# Editing a minibinder against ribosomal RNA large subunit methyltransferase H

The target is ribosomal RNA large subunit methyltransferase H from unclassified Bdellovibrionales.

Target sequence: MKCGFYFLRGKTSAWAEAAAEEYTTKISNYIPFKREGLKSKLAERSKFEEKRRAEAEAILSKINPRDFVILFDESGRAFKNSIEFSREIVKTIESGANRLVFIIGGPYGFDERVTAVARARWSLSLLTMNHHVAQIAALEQIYRALTIWKGVPYHN

Starting binder sequence: SEERRERFVREVPDAAPDVLEREARRLGSSAFAERFGRLSRKAAAEVLQIWVRRGRVSDDDLDALLAELR

In silico complex, binder last:
């Protein structure tokens, strides 16, 4: 099982990059894991819909047809707690898929072409989060699930 | 090869809807195949074009895709 983690690249934030790299290192001890920021080709002045379509092209160019694709999206399925979330992540890891792919949505939401290829849409929280915070929260929950999966003390 | 990828990308927009659905299913994208009827033919073709253009399809799968377009 390999895992990809993709997010739409925006303004850089030193604290967010440092945190994300720390999680990437810890997660990599459990499974092959690649974290990558995606660039959209459109200028900042482009219309909302054009930006969403360009982001979709960037996303689709990084996934394979047989990937198990999970979208992190505010409108996705919400979970009762971290244990329930971890169970779903572990179930996906054990699904037999060759590659698991997590995608963090941008501010424009997901184009229909992306949602069409996704196996699941999950929400990290009912509260709106900054995209840096959303990325870190996703990584934290993935790491927590891996520690539960392997019986390493982390979750309380 | 690059020539075969470019040929597929050029030709797939004209493919019949049943061909596009079969290709999605054959590639193992069950989510895509299940949602194919909700996408326009153009949008579905665009997904396949992106995957082929970006090398997300094996040479064997590409050969099968090209055979289906005929």
């Amino acid at each position: 099982m390999k895992c990809g983690f993709y997010f739409l690249r925006g303004k850089t934030s030193a604290w967010a990059e440092a945190a994300a790299e720390e999680y990437t290192t810890k997660i990599s001890n459990y499974i092959p894991f690649k974290r990558e920021g995606l660039k959209s080709k459109l200028a900042e002045r482009s219309k909302f819909e054009e930006k969403r379509r360009a982001e979709a092209e960037a996303i689709l160019s990084k996934i394979n047809p047989r990937d198990f694709v999970i979208l992190f999206d505010e409108s996705g399925r919400a979970f009762k707690n971290s244990i329930e979330f971890s169970r779903e992540i572990v179930k996906t890891i054990e699904s037999g898929a060759n590659r698991l792919v997590f995608i963090i949505g941008g501010p424009y939401g997901f184009d229909e072409r992306v949602t069409a290829v996704a196996r699941a849409r999950w929400s990290l929280s009912l509260l709106t989060m900054n995209h840096h915070v959303a990325q870190i929260a996703a990584l934290e929950q993935i790491y927590r699930a891996l520690t539960i999966w392997k019986g390493v003390p982390y979750h309380n | 090869s690059e020539e075969r990828r470019e040929r597929f990308v050029r030709e797939v927009p004209d493919a019949a809807p049943d061909v596009l659905e079969r290709e999605a299913r054959r590639l193992g994208s069950s989510a895509f195949a299940e949602r194919f009827g909700r996408l326009s033919r153009k949008a579905a073709a665009e997904v396949l074009q992106i995957w082929v253009r970006r090398g997300r399809v094996s040479d064997d799968d590409l050969d099968a895709l090209l055979a289906e377009l005929r």

All structures and effects on binding here are computed rather than measured, and reflect how a structure prediction model judges the interface.

1. What does F32D do to the starting binder, where Phe32 in helix 3 rests against target Val117 and shares a backbone hydrogen bond with target Ala116? Predicted affinity increases, and this design becomes the template, the running best on which further edits are made. Asp32 has no steady target contact, but binder Phe36 now packs against Val117, so a neighbouring ring may be taking over the old one's job.

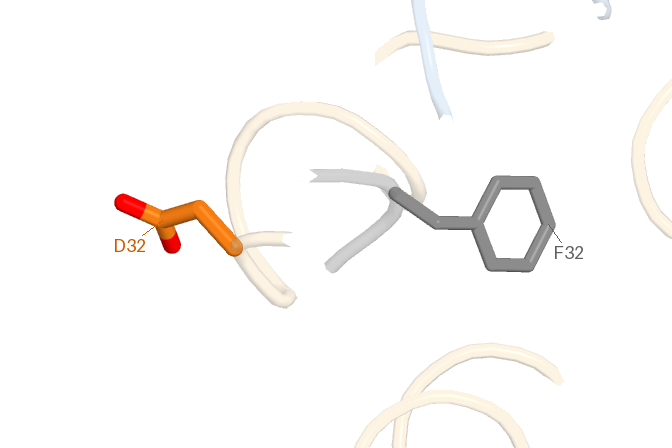
F32D, with the old binder laid onto the new pose and no target residue near enough to draw; close-ups show old side chains in gray, new ones in orange and target residues in blue. The close-ups each come from a single predicted structure, whose polar contacts are dashed; a bond that most other predictions lack is treated as absent in the text.

2. Loop residue Gly28 of the binder only grazes target Pro65 and Arg66, so what follows from G28V? Predicted affinity increases greatly, and the edit joins the template. Val28 touches the same residues just as lightly, but binder Asp32 gains packing and a salt bridge with target Arg119, while binder Arg56 nears target Arg99. Valine is less flexible than glycine and may steady the loop in a way that positions helix 3.

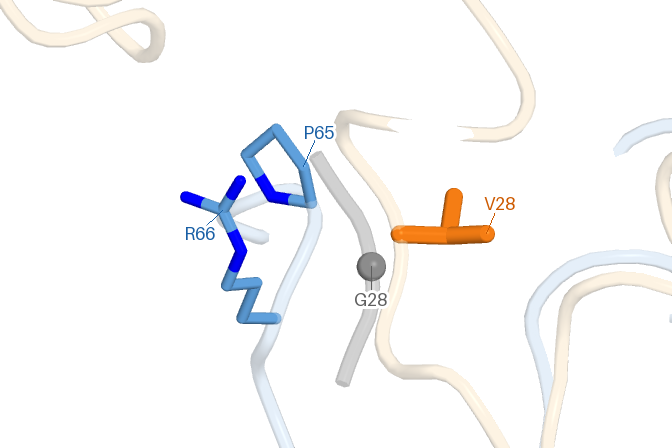
G28V beside target Pro65 and Arg66.

3. How does L39W fare, replacing a binder loop leucine that lies against target Glu112, Arg113 and Ala116? It is predicted to be very harmful, and Leu39 stays. Trp39 contacts target Ala116 and Val117 and hydrogen-bonds to the Ala116 backbone, but binder Leu27, Ala31 and Arg35 all lose contacts. The large ring probably finds room by shifting the binder, at a cost elsewhere.

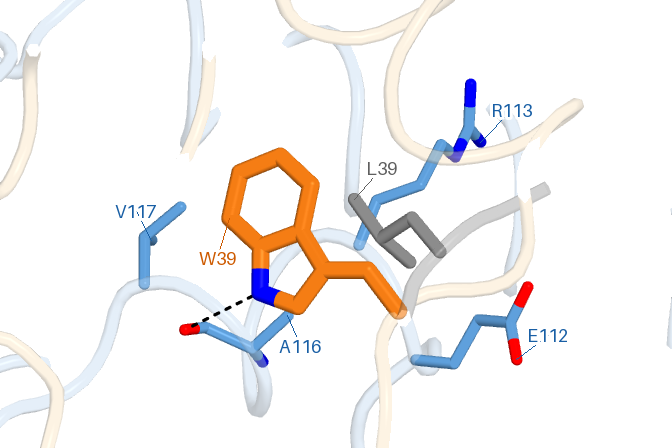
L39W with target Glu112, Arg113, Ala116 and Val117.

4. What happens with R35F, given that binder Arg35 packs against target Ala116 and hydrogen-bonds to the backbone of Thr115, Ala116 and Ala118, close to the target's like-charged Arg119? Predicted affinity decreases sharply, so the template keeps arginine. Phe35 merely brushes Thr115, and binder Ala31 and Asp32 stop packing on Arg119. A phenyl ring cannot donate hydrogen bonds, and losing them appears to outweigh any relief from charge repulsion.

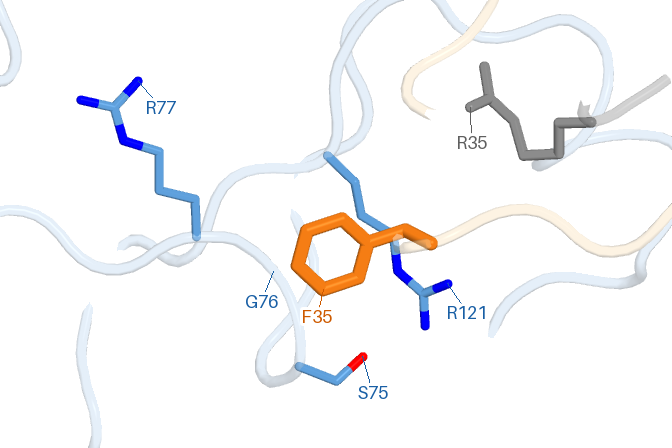
R35F, with the old binder laid onto the new pose and target Ser75, Gly76, Arg77 and Arg121 drawn.

5. Does L27I matter in helix 2, where binder Leu27 sits on target Pro65 and makes a backbone hydrogen bond to target Arg66? The edit is predicted to be harmful and is dropped. Ile27 retains these contacts, although binder Arg56 no longer packs against target Ile63. Isoleucine branches closer to the backbone, which may subtly alter the fit, but the local contacts do not explain the result.

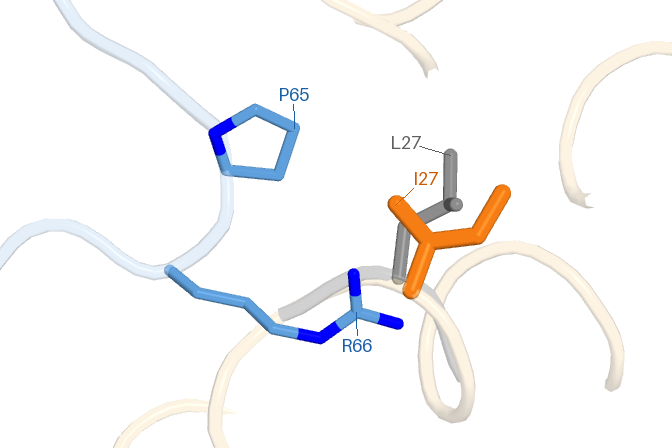
L27I next to target Pro65 and Arg66.

6. Binder Trp51 in helix 4 lies against target Pro65 and Val117 and hydrogen-bonds to the backbone of target Leu60 and Ile63; what comes of W51I? Predicted affinity decreases steeply, and Trp51 remains. The model can no longer place the binder with confidence. Isoleucine is hydrophobic too, but lacks the broad ring and the NH donor that probably let tryptophan anchor this patch.

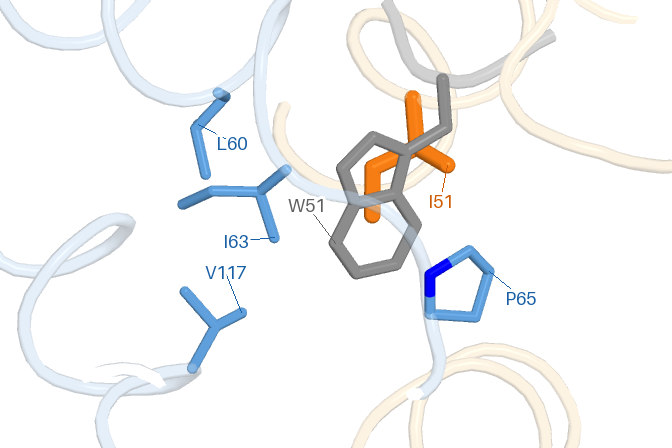
W51I among target Leu60, Ile63, Pro65 and Val117.

7. What about L39F, which puts a different ring where binder Leu39 meets target Glu112, Arg113 and Ala116? This is predicted to be strongly harmful and is not kept. Like tryptophan, Phe39 settles against target Ala116 and Val117. Binder Ser40 gains a hydrogen bond to Glu112, while binder Leu27 and Arg35 lose contacts. Together, the aromatic edits suggest that this site suits leucine's smaller aliphatic shape.

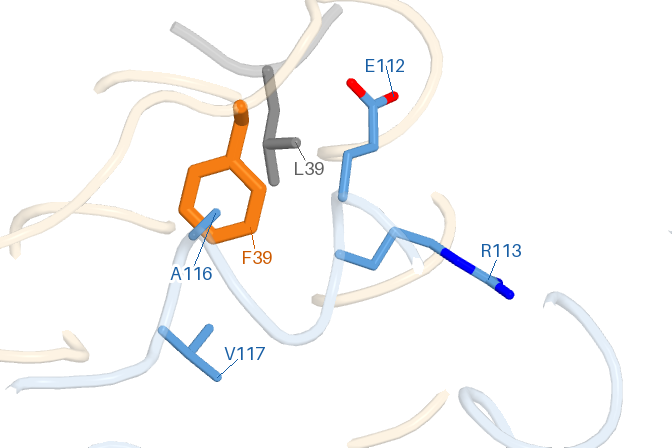
L39F with target Glu112, Arg113, Ala116 and Val117.

8. What is the effect of R56Q, when binder loop residue Arg56 hydrogen-bonds to the target's Ser61 backbone and lies along its Lys62, Ile63 and Asn64, near the positive charges of Lys62 and Arg99? Predicted affinity decreases, leaving the template unchanged. Gln56 packs against target Asn64 and Pro65 instead. Binder Arg54 gains hydrogen bonds to the target backbone, but binder Trp51 loses its bond to target Leu60, and binder Leu27 its bond to target Arg66. Arginine's reach seems worth the nearby like charges.

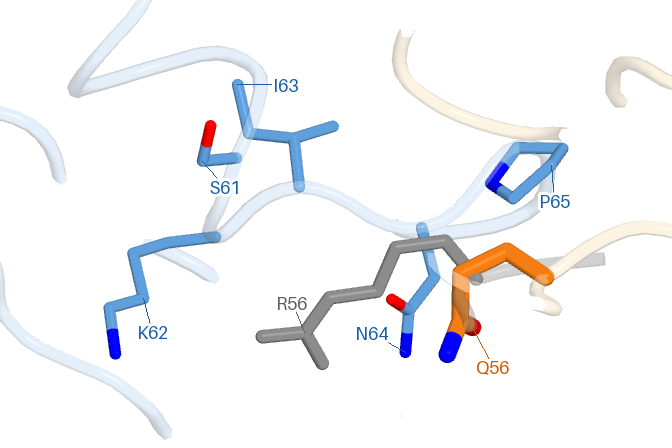
R56Q alongside target Ser61, Lys62, Ile63, Asn64 and Pro65.

9. How does the binder respond to I50D, at a helix 4 isoleucine that nestles against target Glu57, Leu60 and Ser61? There is a large decrease in predicted affinity, and Ile50 is retained. No reliable binding pose emerges. Aspartate probably removes hydrophobic cover from Leu60 while bringing a negative charge close to Glu57.

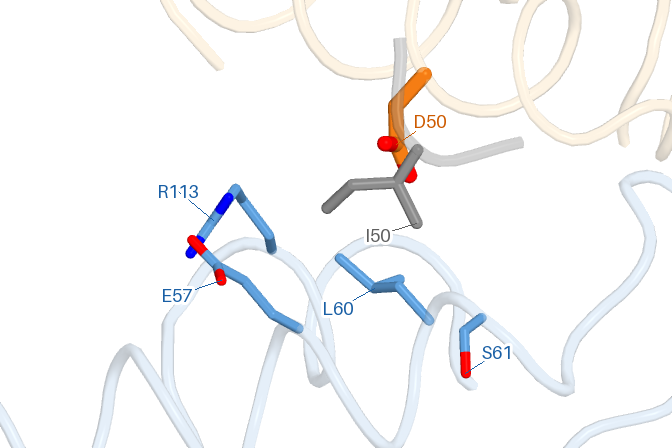
I50D with target Glu57, Leu60, Ser61 and Arg113.

10. What if L27K introduces a charge where binder Leu27 meets target Pro65 and Arg66? The edit is predicted to be very harmful and is set aside. The binder's placement becomes too uncertain to read contacts from. A charged lysine is plausibly a poor partner for the nonpolar proline ring, especially with the positive Arg66 next door.

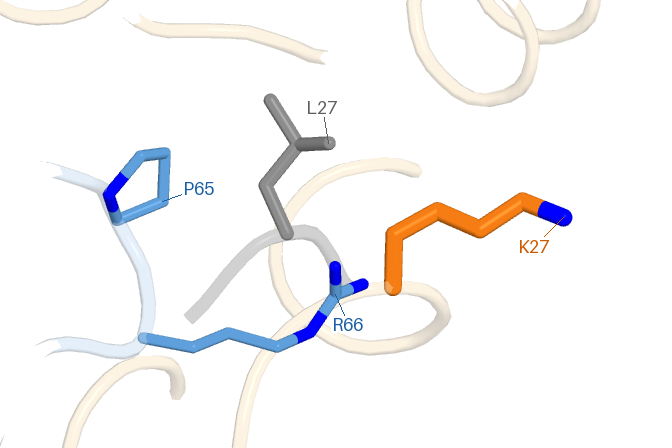
L27K, with the variant laid onto the earlier design's pose beside target Pro65 and Arg66.

11. Binder Ala31 in helix 3 rests against target Arg119, so what does A31G change? Predicted affinity decreases, and alanine stays. Gly31 makes only glancing contact with Arg119. Removing the methyl group takes away a little packing surface, and glycine may also loosen the helix; this round cannot separate those effects.

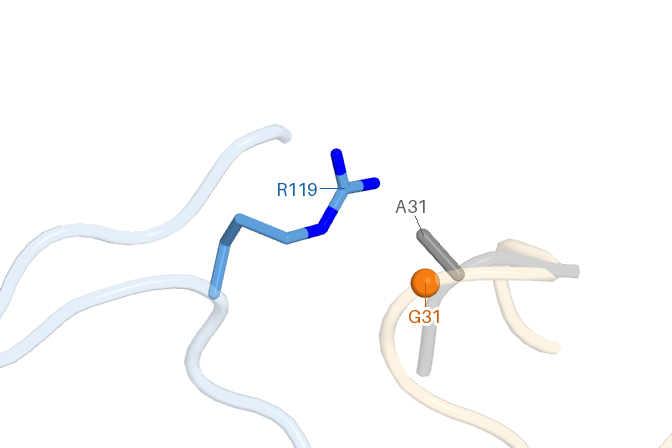
A31G beside target Arg119.

12. How does L27N turn out, with a neutral amide replacing the binder leucine that contacts target Pro65 and Arg66? Predicted affinity decreases greatly, and the edit is discarded. Asn27 still touches Pro65 and has a backbone hydrogen bond with Arg66, but binder Arg56 loses its packing on target Ile63 and Asn64. A short polar side chain probably covers the proline less well, even when contact persists.

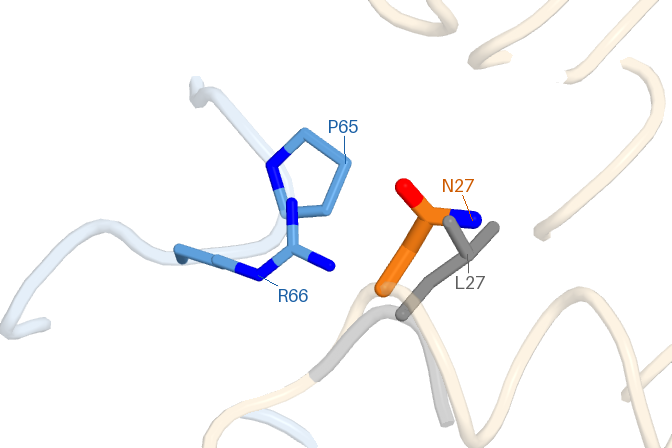
L27N with target Pro65 and Arg66.

13. What results from E23M in helix 2, where binder Glu23 has no lasting contact with the target? It is predicted to be helpful, and the template now carries Met23 alongside Val28 and Asp32. Methionine makes no lasting contact either, so the interface contacts do not explain the gain. An effect on the binder's own helix or overall charge is possible.

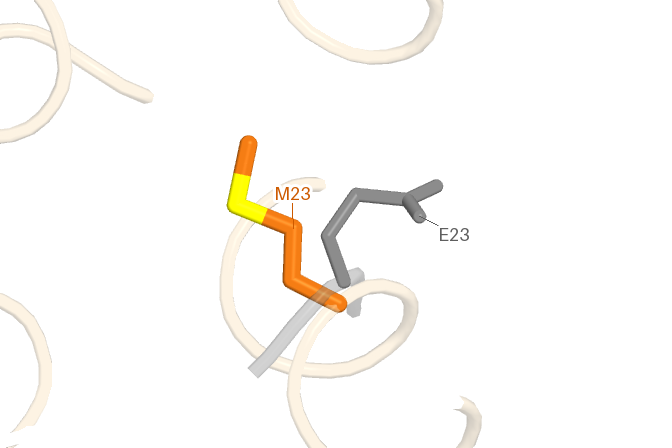
E23M, with no target residue close enough to draw.

14. Where does V47P lead, given that binder Val47 in helix 4 presses against target Leu60 and Arg113? It is predicted to be severely harmful, so valine remains. Pro47 keeps Leu60 but loses Arg113. Binder Val28, Trp51 and Arg56 gain contacts, while Ala31, Asp32 and Arg35 in its helix 3 give some up. Proline lacks the backbone NH used in helical hydrogen bonding, and may distort helix 4 enough to tilt the interface.

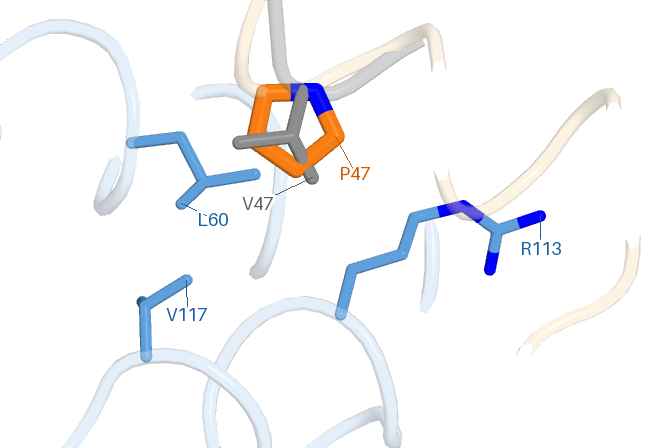
V47P near target Leu60, Arg113 and Val117.

15. Binder Arg54 packs against and hydrogen-bonds to target Ser61, near the positive charge of target Lys41; how does R54M compare? Predicted affinity is about the same, and the template keeps Arg54. Met54 preserves the packing on Ser61, without the hydrogen bond or the like-charge pairing. Those changes may cancel, or neither may matter much.

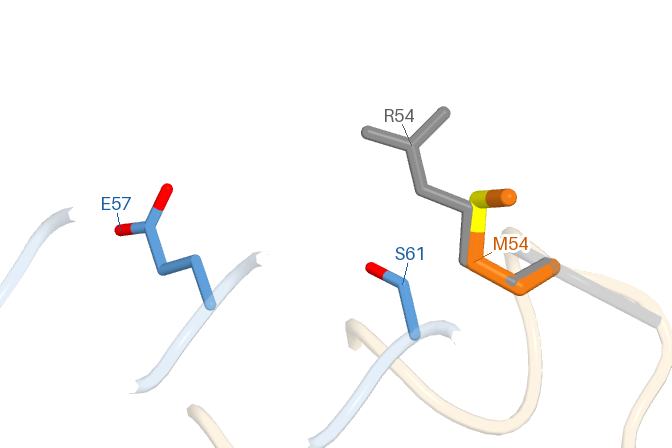
R54M with target Glu57 and Ser61.

16. What does D61Q do in helix 5, where binder Asp61 forms a salt bridge with target Arg66? The edit is predicted to be harmless, but offers no clear gain and is not adopted. Gln61 has no steady target contact, and binder Arg26 loses its backbone hydrogen bond to Arg66. The salt bridge apparently contributes little, perhaps because water competes well for these charges.

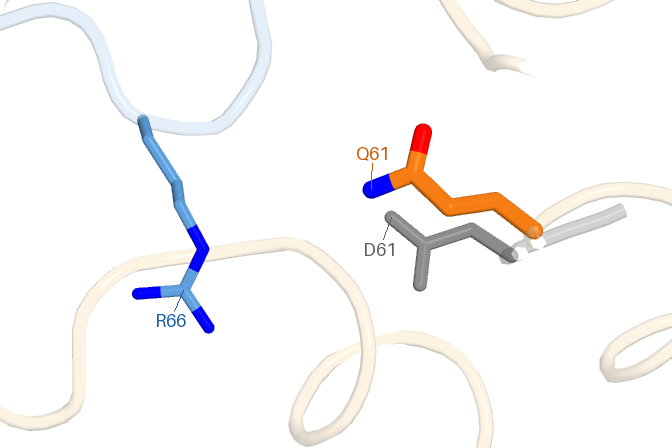
D61Q beside target Arg66.

17. How does A43E play out, at a binder helix 4 alanine that touches target Arg113? Predicted affinity is essentially unchanged, and Ala43 stays. Glu43 still packs against Arg113 but also lies near the negative target Glu112. Binder Leu39 gains contact with Arg113, while binder Arg35 loses its hydrogen bond to target Ala116. With opposite charges side by side on the target, an added acid may bring no net benefit.

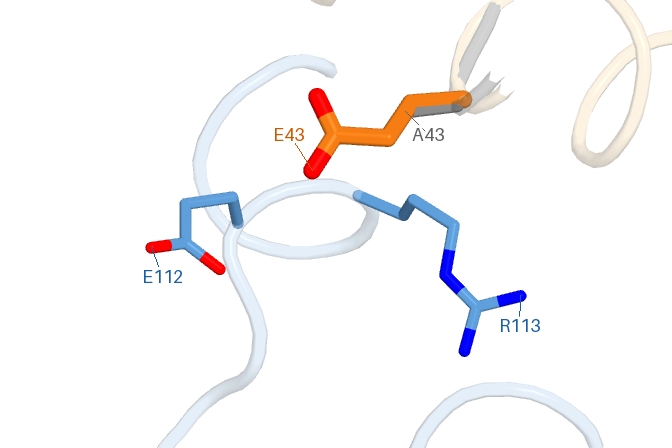
A43E with target Glu112 and Arg113.

18. What does L27N do on the template that includes Met23, where binder Leu27 still packs on target Pro65 and makes its backbone hydrogen bond to target Arg66? Once again predicted affinity decreases sharply, and leucine is kept. This time Asn27 only skims Pro65 and Arg66. Binder Trp51 gains packing on target Leu60, and binder Arg35 loses its bond to target Ala116. The repeat supports the inference that Pro65 needs a well-fitted hydrophobic partner.

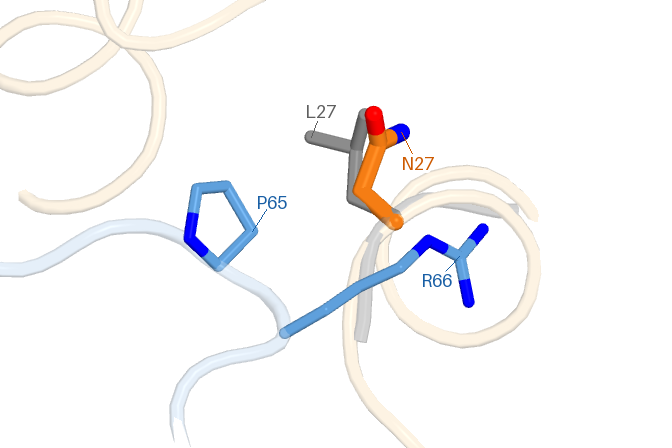
L27N on the Met23 template, with target Pro65 and Arg66.

The best design overall is the one from round 13, carrying E23M, G28V and F32D. Its predicted affinity is far higher than that of the starting binder, and its interface is modelled with confidence.

Final binder sequence: SEERRERFVREVPDAAPDVLERMARRLVSSADAERFGRLSRKAAAEVLQIWVRRGRVSDDDLDALLAELR

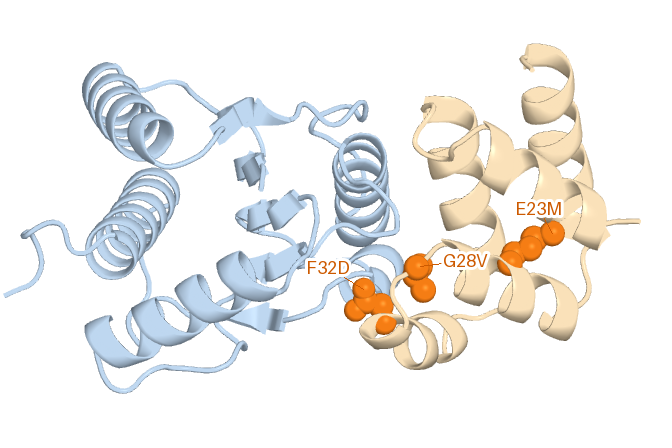
The whole final complex, with the target in pale blue, the binder in pale orange and the side chains changed by E23M, G28V and F32D as orange spheres.

The predictions favor a binder that covers the target's Leu60, Pro65, Ala116 and Val117 with closely fitted hydrophobic side chains. On the binder, that means tryptophan at 51 for both packing and hydrogen bonding, aliphatic Ile50 and Val47 along helix 4, and leucine at 27 and 39. Shape appears to count as well as hydrophobicity, since even isoleucine at 27 lowers predicted affinity. Around this core, the predictions favor long hydrogen-bond donors, binder Arg35 and Arg56, that reach the target backbone despite positive charges nearby.

The predicted gains come from positions that end up with little or only polar contact: valine at binder position 28, methionine at 23, and aspartate at 32, which pairs with target Arg119 once Val28 is present, while binder Phe36 covers target Val117. Binder positions 43, 54 and 61 each tolerate the substitution tried. The predictions argue against aromatic rings at 35 and 39, polar or charged residues at 27, an acid at 50, shorter side chains at 51 and 56, and helix-weakening glycine at 31 or proline at 47.